Designing a minibinder against ribosomal protein uL18

A surface that mixes arginines and lysines with exposed aromatic rings poses an awkward chemical problem. Its charged groups are already comfortable in water, and a partner that covers the rings must compensate for any polar atoms it buries alongside them. The target here, large ribosomal subunit protein uL18 from the Patescibacteria group, presented such a surface.

Target sequence: MTTKMNKRINSQRRAKRNRAKLELEWTDRPRLSVFISNNHVYGQIIDDKKGVTLVSANDKEIEKTGGKNIEISQKVGELLGQKAKDKKINSVVFDRGAKRYHGRVKALAEGARKELSF

The starting binder, with 78 residues and three helices: SMSLFQRLMAAFEDYREALGDKDFEELSPEEQKEYEAFADDIIEYEQSKGKPSEALEQRIEDRIEENEEVIEEIEAAQ

The two are predicted to dock like this:
């Protein structure tokens, strides 16, 4: 069950990812990806065709003077948007992996929207 | 061909999909610990600015190779 089932499951996941990548290849826009945890708030903008991260920002780059987690997340989003603007990136596709649009994810995205369209 | 970082991010995407629609706070303590360890490697790679140590590279390769077993454990616990 383990090895044989793992190969089947891996094949199904690769097929799903390949279809998603094909969808992204039909747009000229890079992809905004976000993840958040107790220790991390992270955003990046990816050019999937070239396989590179164009810009990224994380909470380690934000001065933490007692701000709340929501405020820190918004500042990370603002920093990401500013870096994107400096690289002439004005429009992105929001990563479908960020399925719940609330809390810190929403705060980051709203901060980024000050400079980015999505 | 994908870079090591791109492979790490793809593995992370698979891992997060296996966790489902849960917010980080809804994860079990064990899942939170593994999530943080995964995220730590991503941030450490970014801080290396394209020059990761050999130890970091090996840790990332191990994480990528072990990812499917980690996902199976998540799915079996659901």
């Amino acid at each position: 069950m383990t090895t044989k089932m793992n190969k089947r499951i891996n094949s199904q996941r690769r097929a799903k990812r390949n279809r998603a990548k094909l969808e992204l290849e039909w747009t000229d826009r890079p992809r905004l990806s976000v993840f958040i945890s107790n220790n991390h708030v992270y955003g990046q903008i990816i050019d999937d065709k070239k396989g590179v991260t164009l810009v990224s920002a994380n909470d380690k780059e934000i001065e933490k003077t007692g701000g709340k987690n929501i405020e820190i997340s918004q500042k990370v989003g603002e920093l990401l948007g500013q870096k994107a603007k400096d690289k002439k990136i004005n429009s992105v596709v929001f990563d479908r992996g960020a399925k719940r649009y609330h809390g810190r994810v929403k705060a980051l995205a709203e901060g980024a929207r000050k400079e980015l369209s999505f | 061909s994908m870079s090591l970082f791109q492979r790490l991010m793809a593995a992370f995407e698979d891992y997060r999909e296996a966790l489902g629609d849960k917010d980080f706070e809804e994860l079990s303590p064990e899942e939170q610990k593994e999530y943080e360890a995964f995220a730590d490697d991503i941030i450490e790679y970014e801080q290396s600015k394209g020059k990761p140590s050999e130890a970091l590279e090996q840790r990332i390769e191990d994480r990528i190779e072990e990812n499917e077993e980690v996902i199976e454990e998540i799915e079996a616990a659901q």

All structures were predicted and all changes in binding were scored by a computational model, so nothing here was measured.

In the starting model, the binder's second helix lay across the target's Phe35, His40 and Tyr42. The acidic loop preceding that helix faced target Arg100 and Arg104, while the first and third helices reached the target's basic N-terminal helix.

The first trial, p.Gln47Tyr in the second helix, was inferior to the start by the score. The glutamine had only grazed target Lys60, and the tyrosine did no more with target Asn58 and Glu61. The binder shifted and lost contacts with target Asn6, Asn10 and Arg17, suggesting that the ring was accommodated at the expense of distant interactions.

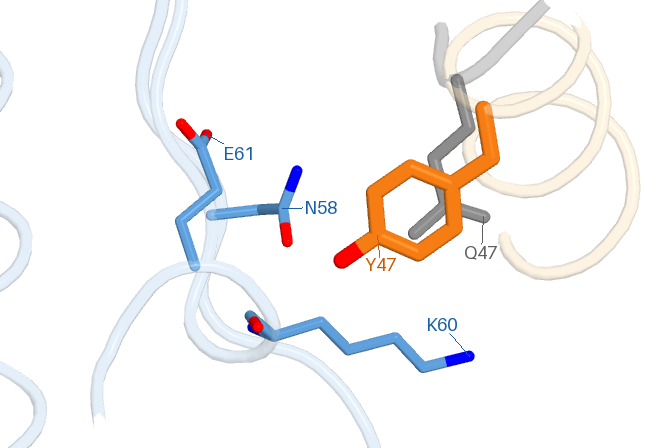
The p.Gln47Tyr site with target Asn58, Lys60 and Glu61, showing the old side chain in gray, the new in orange and target residues in blue. Throughout, dashed lines are the polar contacts of just the one model drawn; the text goes by what most predictions agree on, which may be fewer bonds.

In the same helix, p.Asp40Leu was far inferior by the score. The aspartate had hydrogen-bonded to target His40, which a leucine side chain cannot do. The mutant could not be placed reliably on the target, so the missing bond was only a plausible cause.

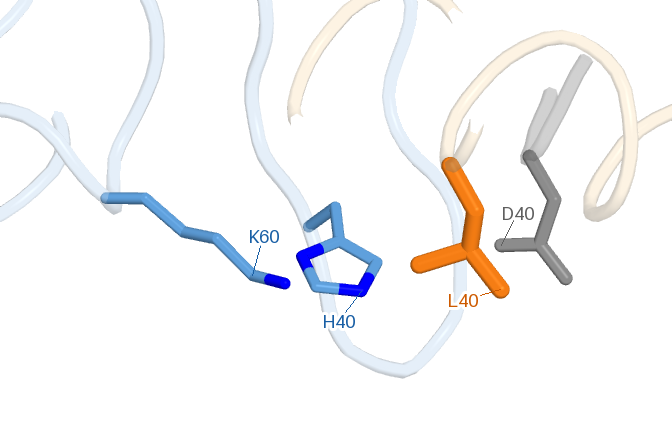
The p.Asp40Leu site with target His40 and Lys60.

Next came p.Ala39Met and p.Ile43Val in the second helix with p.Glu68Asp in the third, a combination superior by the score. Methionine kept alanine's contacts with target Phe35 and His40 and extended to Ile36 and Ser37. Valine still lay against target His40 and Asn58 but exchanged Tyr42 for Lys60, and the shorter acid at 68 largely withdrew from target Asn10. Fuller packing by the flexible methionine was an attractive explanation, although the trial did not separate the mutations. All three entered the running best.

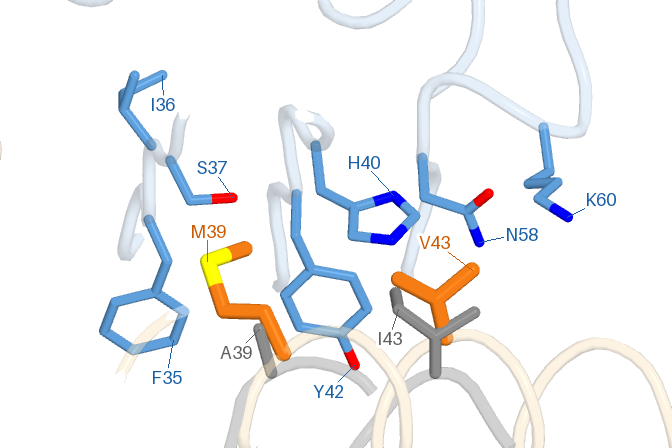
The p.Ala39Met and p.Ile43Val sites with target Phe35, Ile36, Ser37, His40, Tyr42, Asn58 and Lys60.

On that background, the loop mutation p.Phe24Asp proved far inferior by the score. The phenylalanine had rested against target Ser37 and Asn38. Aspartate instead paired with target Arg104, which lost its salt bridge to binder Glu25. The loop had apparently given up useful packing merely to swap one ion pair for another.

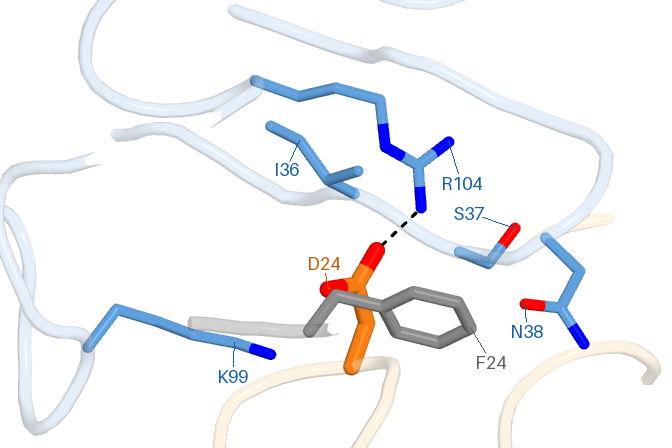
The p.Phe24Asp site with target Ser37, Asn38 and Arg104.

Together, p.Asp14Pro, p.Asp23Leu and p.Asp40Asn were inferior by the score. Proline removed the first helix's salt bridges from position 14 to target Arg14 and Arg17 and, lacking a backbone NH, may also have strained that helix. In the loop, leucine packed against target Arg100 where aspartate had made only glancing contact, and asparagine preserved the hydrogen bond to target His40. The binder also shifted. Proline seemed the likeliest culprit, but it was not tested alone.

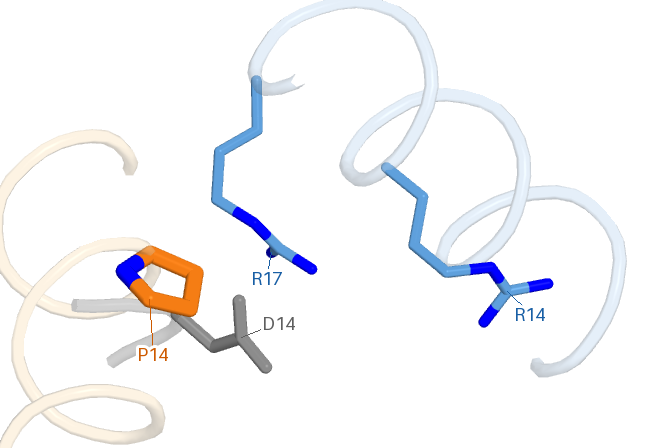
The p.Asp14Pro site with target Arg14 and Arg17.

Also in the first helix, p.Glu13Thr was inferior by the score. In the running best, this glutamate lay along target Arg17 and formed salt bridges with both it and target Lys21. The short, neutral threonine held no lasting contact, and binder Asp14 and Glu17 lost their bridges to that arginine too. These acids appeared to work as a cluster.

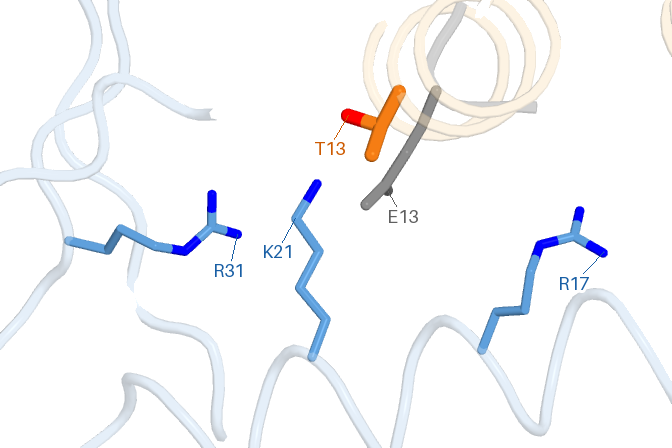
The p.Glu13Thr site with target Arg17, Lys21 and Arg31.

A trial combining p.Arg16Asn, p.Met39Ile and the reversion p.Val43Ile came out inferior by the score. Asparagine kept the first helix's contact with target Phe35 while removing a positive charge near target Lys99, and position 43 kept the same partners. Isoleucine at 39, however, touched only target His40, giving up Phe35, Ile36 and Ser37. That fitted the idea that methionine's unbranched reach mattered, without isolating it.

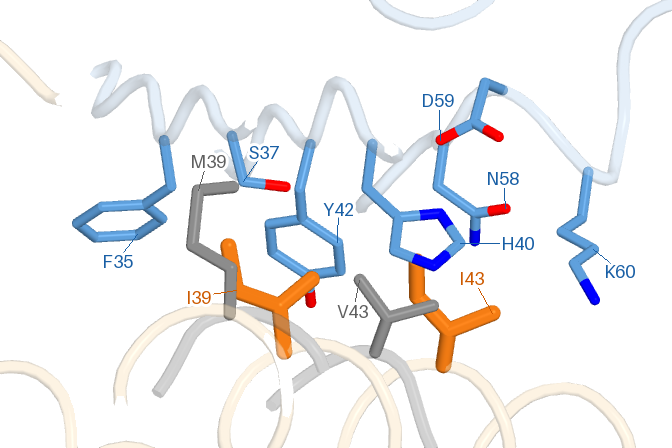
The p.Val43Ile and p.Met39Ile sites with target Phe35, Ser37, His40, Asn58 and Lys60.

In the loop, p.Asp21Tyr was superior by the score and joined the running best. The aspartate had packed against target Ala98, whereas tyrosine only brushed target Ala98 and Arg17. Elsewhere, binder Glu26 regained a salt bridge with target Arg100, and binder Glu13 lost one with target Lys21. These contacts did not readily explain the gain.

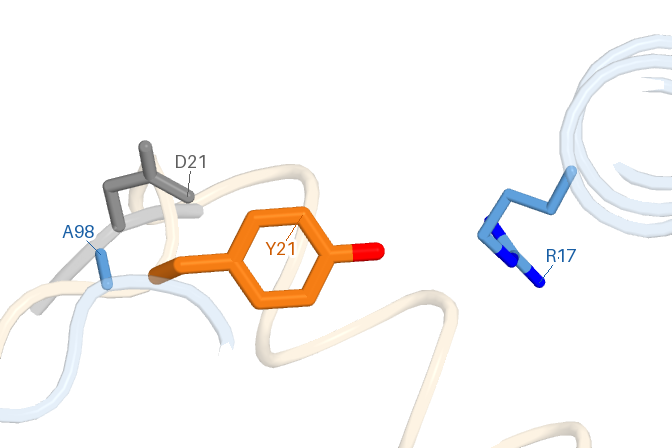
The p.Asp21Tyr site with target Arg17 and Ala98.

The set of p.Glu17Tyr, p.Glu36Gln and p.Glu46Pro was far inferior by the score, and yielded no trustworthy model of the complex. Binder Glu17 had paired with target Arg17. In the second helix, Glu36 had hydrogen-bonded to target Ser37 and the backbone of Asn38 and Asn39, and binder Glu46 to target Tyr42 and Ser56. Removing three engaged carboxylates could have been responsible, as could placing proline within a helix.

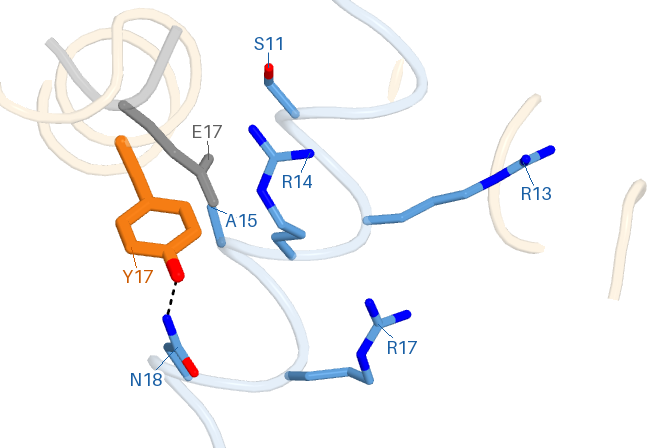
The p.Glu17Tyr site with target Arg13, Arg14 and Arg17.

The reversion p.Asp68Glu left the score essentially unchanged and was not kept. By now the aspartate made hydrogen bonds with target Asn6, Lys7 and Asn10, whereas glutamate simply packed against the first two. Either acid seemed to serve, which pointed to positions 39 and 43 as the likelier source of the third trial's gain.

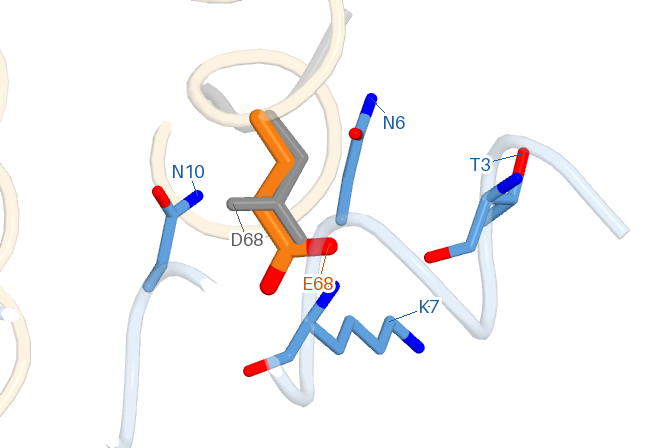
The p.Asp68Glu site with target Thr3, Asn6, Lys7 and Asn10.

With p.Ile42Lys in the second helix, the design was far inferior by the score. Lysine lay against target Tyr42, as isoleucine had, and even added a hydrogen bond to target Gln44. Elsewhere, though, packing against target Ile36 and Asn38 was lost. A new hydrogen bond probably could not repay the cost of replacing a branched hydrophobic group with a charge at the interface.

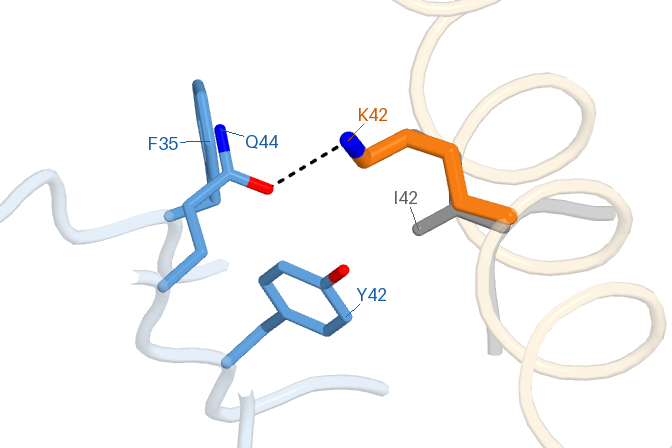
The p.Ile42Lys site with target Phe35, Tyr42 and Gln44.

Combining p.Arg16Ala with the third-helix mutations p.Ile71Leu and p.Glu75Arg gave a design inferior by the score. Alanine lost the arginine's packing against target Phe35, while leucine gave up only marginal contacts. The charge reversal at 75 replaced a salt bridge to target Arg13 with a positive charge near target Arg17. Lost packing and repulsion may both have contributed.

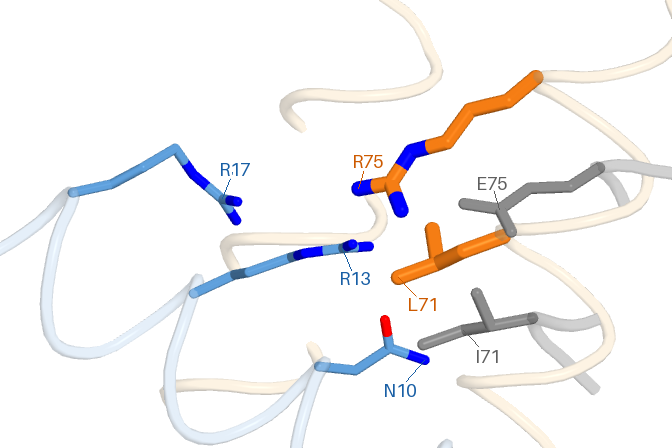
The p.Glu75Arg and p.Ile71Leu sites with target Asn10, Arg13 and Arg17.

The loop mutation p.Ser28Leu scored about level with the running best. Neither residue made a persistent contact with the target, so the added hydrophobic surface presumably had nothing to cover. Serine stayed.

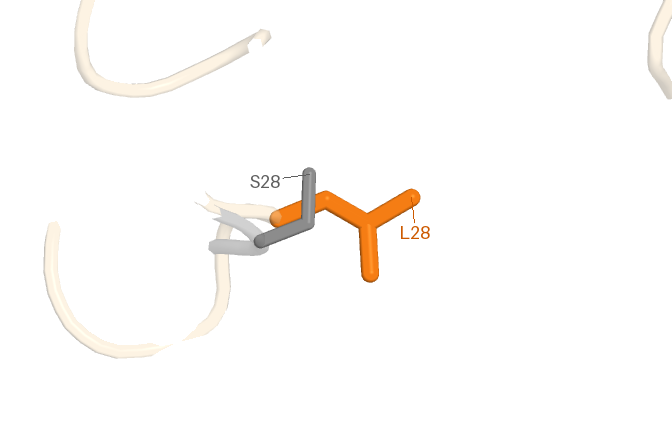
The p.Ser28Leu site, with no target residue near enough to draw.

Applied together, p.Glu17Val, p.Tyr21Leu and p.Glu72Gln were far inferior by the score. Valine touched target Ala15 in place of the glutamate's contacts with target Arg13 and Arg17. Leucine only skimmed target Ala98, and glutamine in the third helix lost the hydrogen bond to target Asn6. The binder moved and found new salt bridges to target Arg8 and Arg19, which apparently did not make up for those it abandoned.

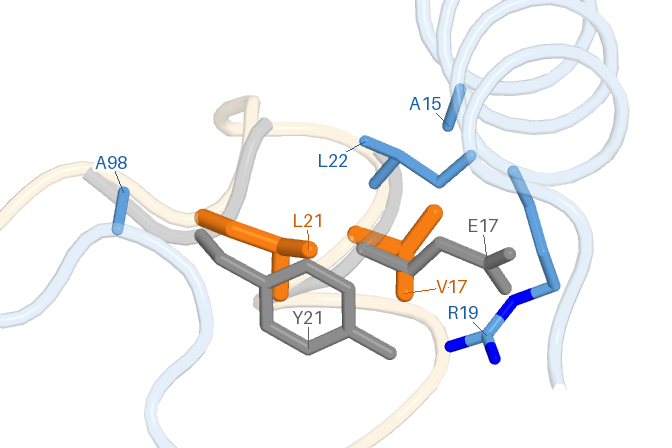
The p.Glu17Val and p.Tyr21Leu sites with target Ala15, Arg19, Leu22 and Ala98, the old binder overlaid on the new pose.

Another combination, p.Asp23Tyr, p.Gln47Met and p.Glu72Gln, was also far inferior by the score. Tyrosine traded a salt bridge with target Arg100 for packing and hydrogen bonds along the target loop from Gly97 to Arg100. Methionine added target Glu61 to the existing Lys60 contact, while position 72 again let go of target Asn6. The binder shifted, and its first helix lost contacts with target Arg17, Phe35 and Gly51, losses that seemingly outweighed the local gains. Its presence in both trials made p.Glu72Gln a suspect, though an unproven one.

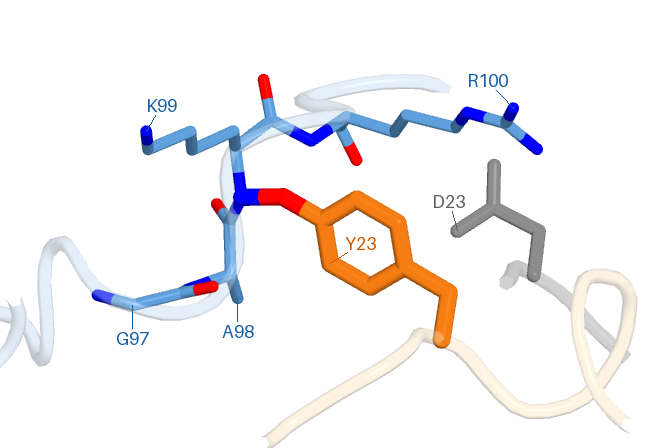
The p.Asp23Tyr site with target Gly97, Ala98, Lys99 and Arg100.

Back in the second helix, p.Ile42Ala was far inferior by the score. Alanine scarcely reached target Tyr42, against which isoleucine had packed, and salt bridges to target Arg17 and Arg100 were lost elsewhere. Taken with the lysine result, this suggested that the position needed both bulk and nonpolar character.

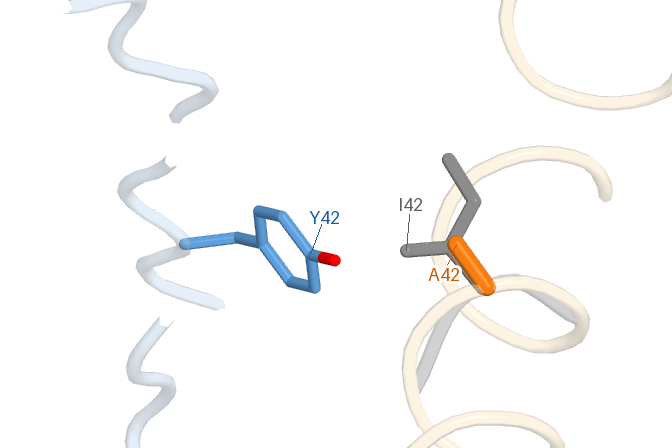
The p.Ile42Ala site with target Tyr42, the old binder overlaid on the new pose.

Shortening a loop acid with p.Glu25Asp made no appreciable difference to the score and was not adopted. Aspartate lost the glutamate's salt bridge to target Arg104, and binder Asp23 lost its own to target Arg100. Such ion pairs may contribute little when water competes for both partners.

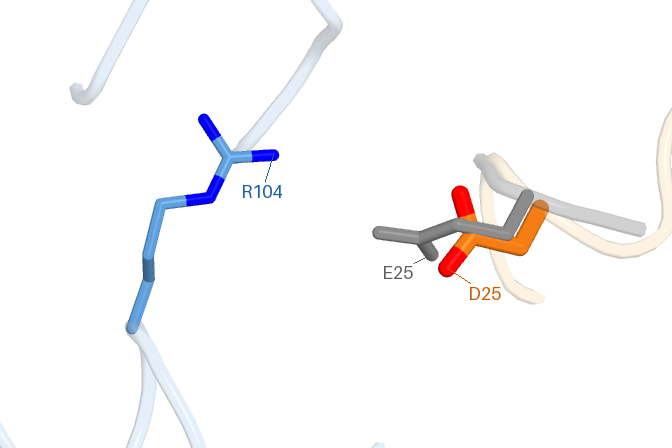
The p.Glu25Asp site with target Arg104.

By the score, p.Ala37Gly in the second helix was comparable to the running best. Neither residue engaged the target, and glycine's usual cost to a helix was not evident. Binder Asp23 and Glu26 both lost their bridges to target Arg100, again suggesting that these were dispensable. Alanine was retained.

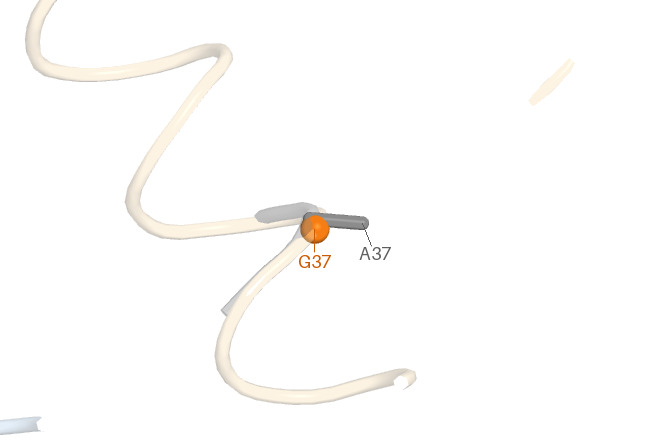
The p.Ala37Gly site, with no target residue close enough to show.

In the third helix, p.Glu73Ala was likewise about equal by the score and was set aside. Neither side chain had a steady partner on the target. Even against so basic a protein, an acid's placement seemed to matter more than its contribution to net charge.

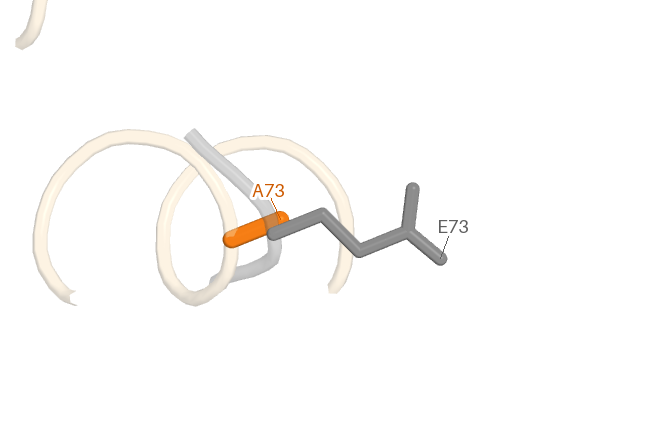
The p.Glu73Ala site, with no target residue within drawing range.

The best design overall carried p.Asp21Tyr, p.Ala39Met, p.Ile43Val and p.Glu68Asp. It was far superior to the start by the score, and its interface was predicted with confidence.

Final sequence: SMSLFQRLMAAFEDYREALGYKDFEELSPEEQKEYEAFMDDIVEYEQSKGKPSEALEQRIEDRIEENDEVIEEIEAAQ

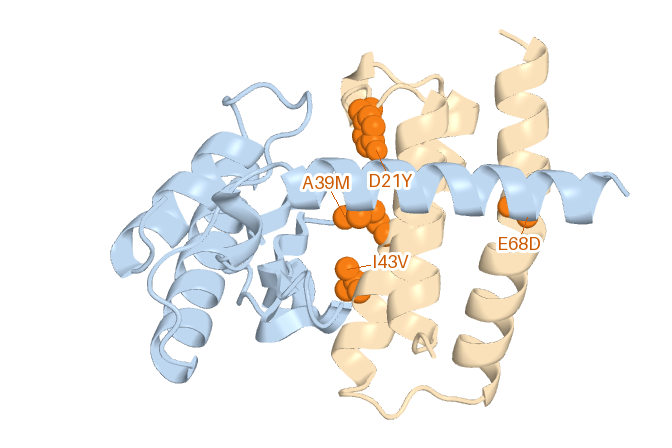
The whole final complex, with the target pale blue, the binder pale orange and side chains that differ from the start as orange spheres.

For this target, the predictions favored a well-packed center bordered by carefully placed acids. At the center, they preferred a bulky nonpolar residue at binder position 42 against target Tyr42, and phenylalanine over aspartate at 24 against target Ser37 and Asn38. They also favored a long, flexible methionine at 39 together with valine at 43, both touching target His40, while binder Met9, Phe12 and Arg16 covered target Phe35. Tyrosine was preferred to aspartate at 21, for reasons that remained unclear.

Around that center, the predictions favored a hydrogen-bonding side chain at binder position 40 and an acidic cluster at 13, 14 and 17 facing target Arg14 and Arg17, with the most direct evidence for binder Glu13. Glutamates at 36, 46, 72 and 75 also appeared worth keeping, although they were changed only in combinations. Either acid served at 25 and 68, and the substitutions tried at 28, 37 and 73 mattered little. The predictions argued against putting charge into the packed positions, shrinking the side chain at 42, or stripping acids from around target Arg17, and they gave no support to helical prolines or to new local contacts that came with displacement of the whole binder.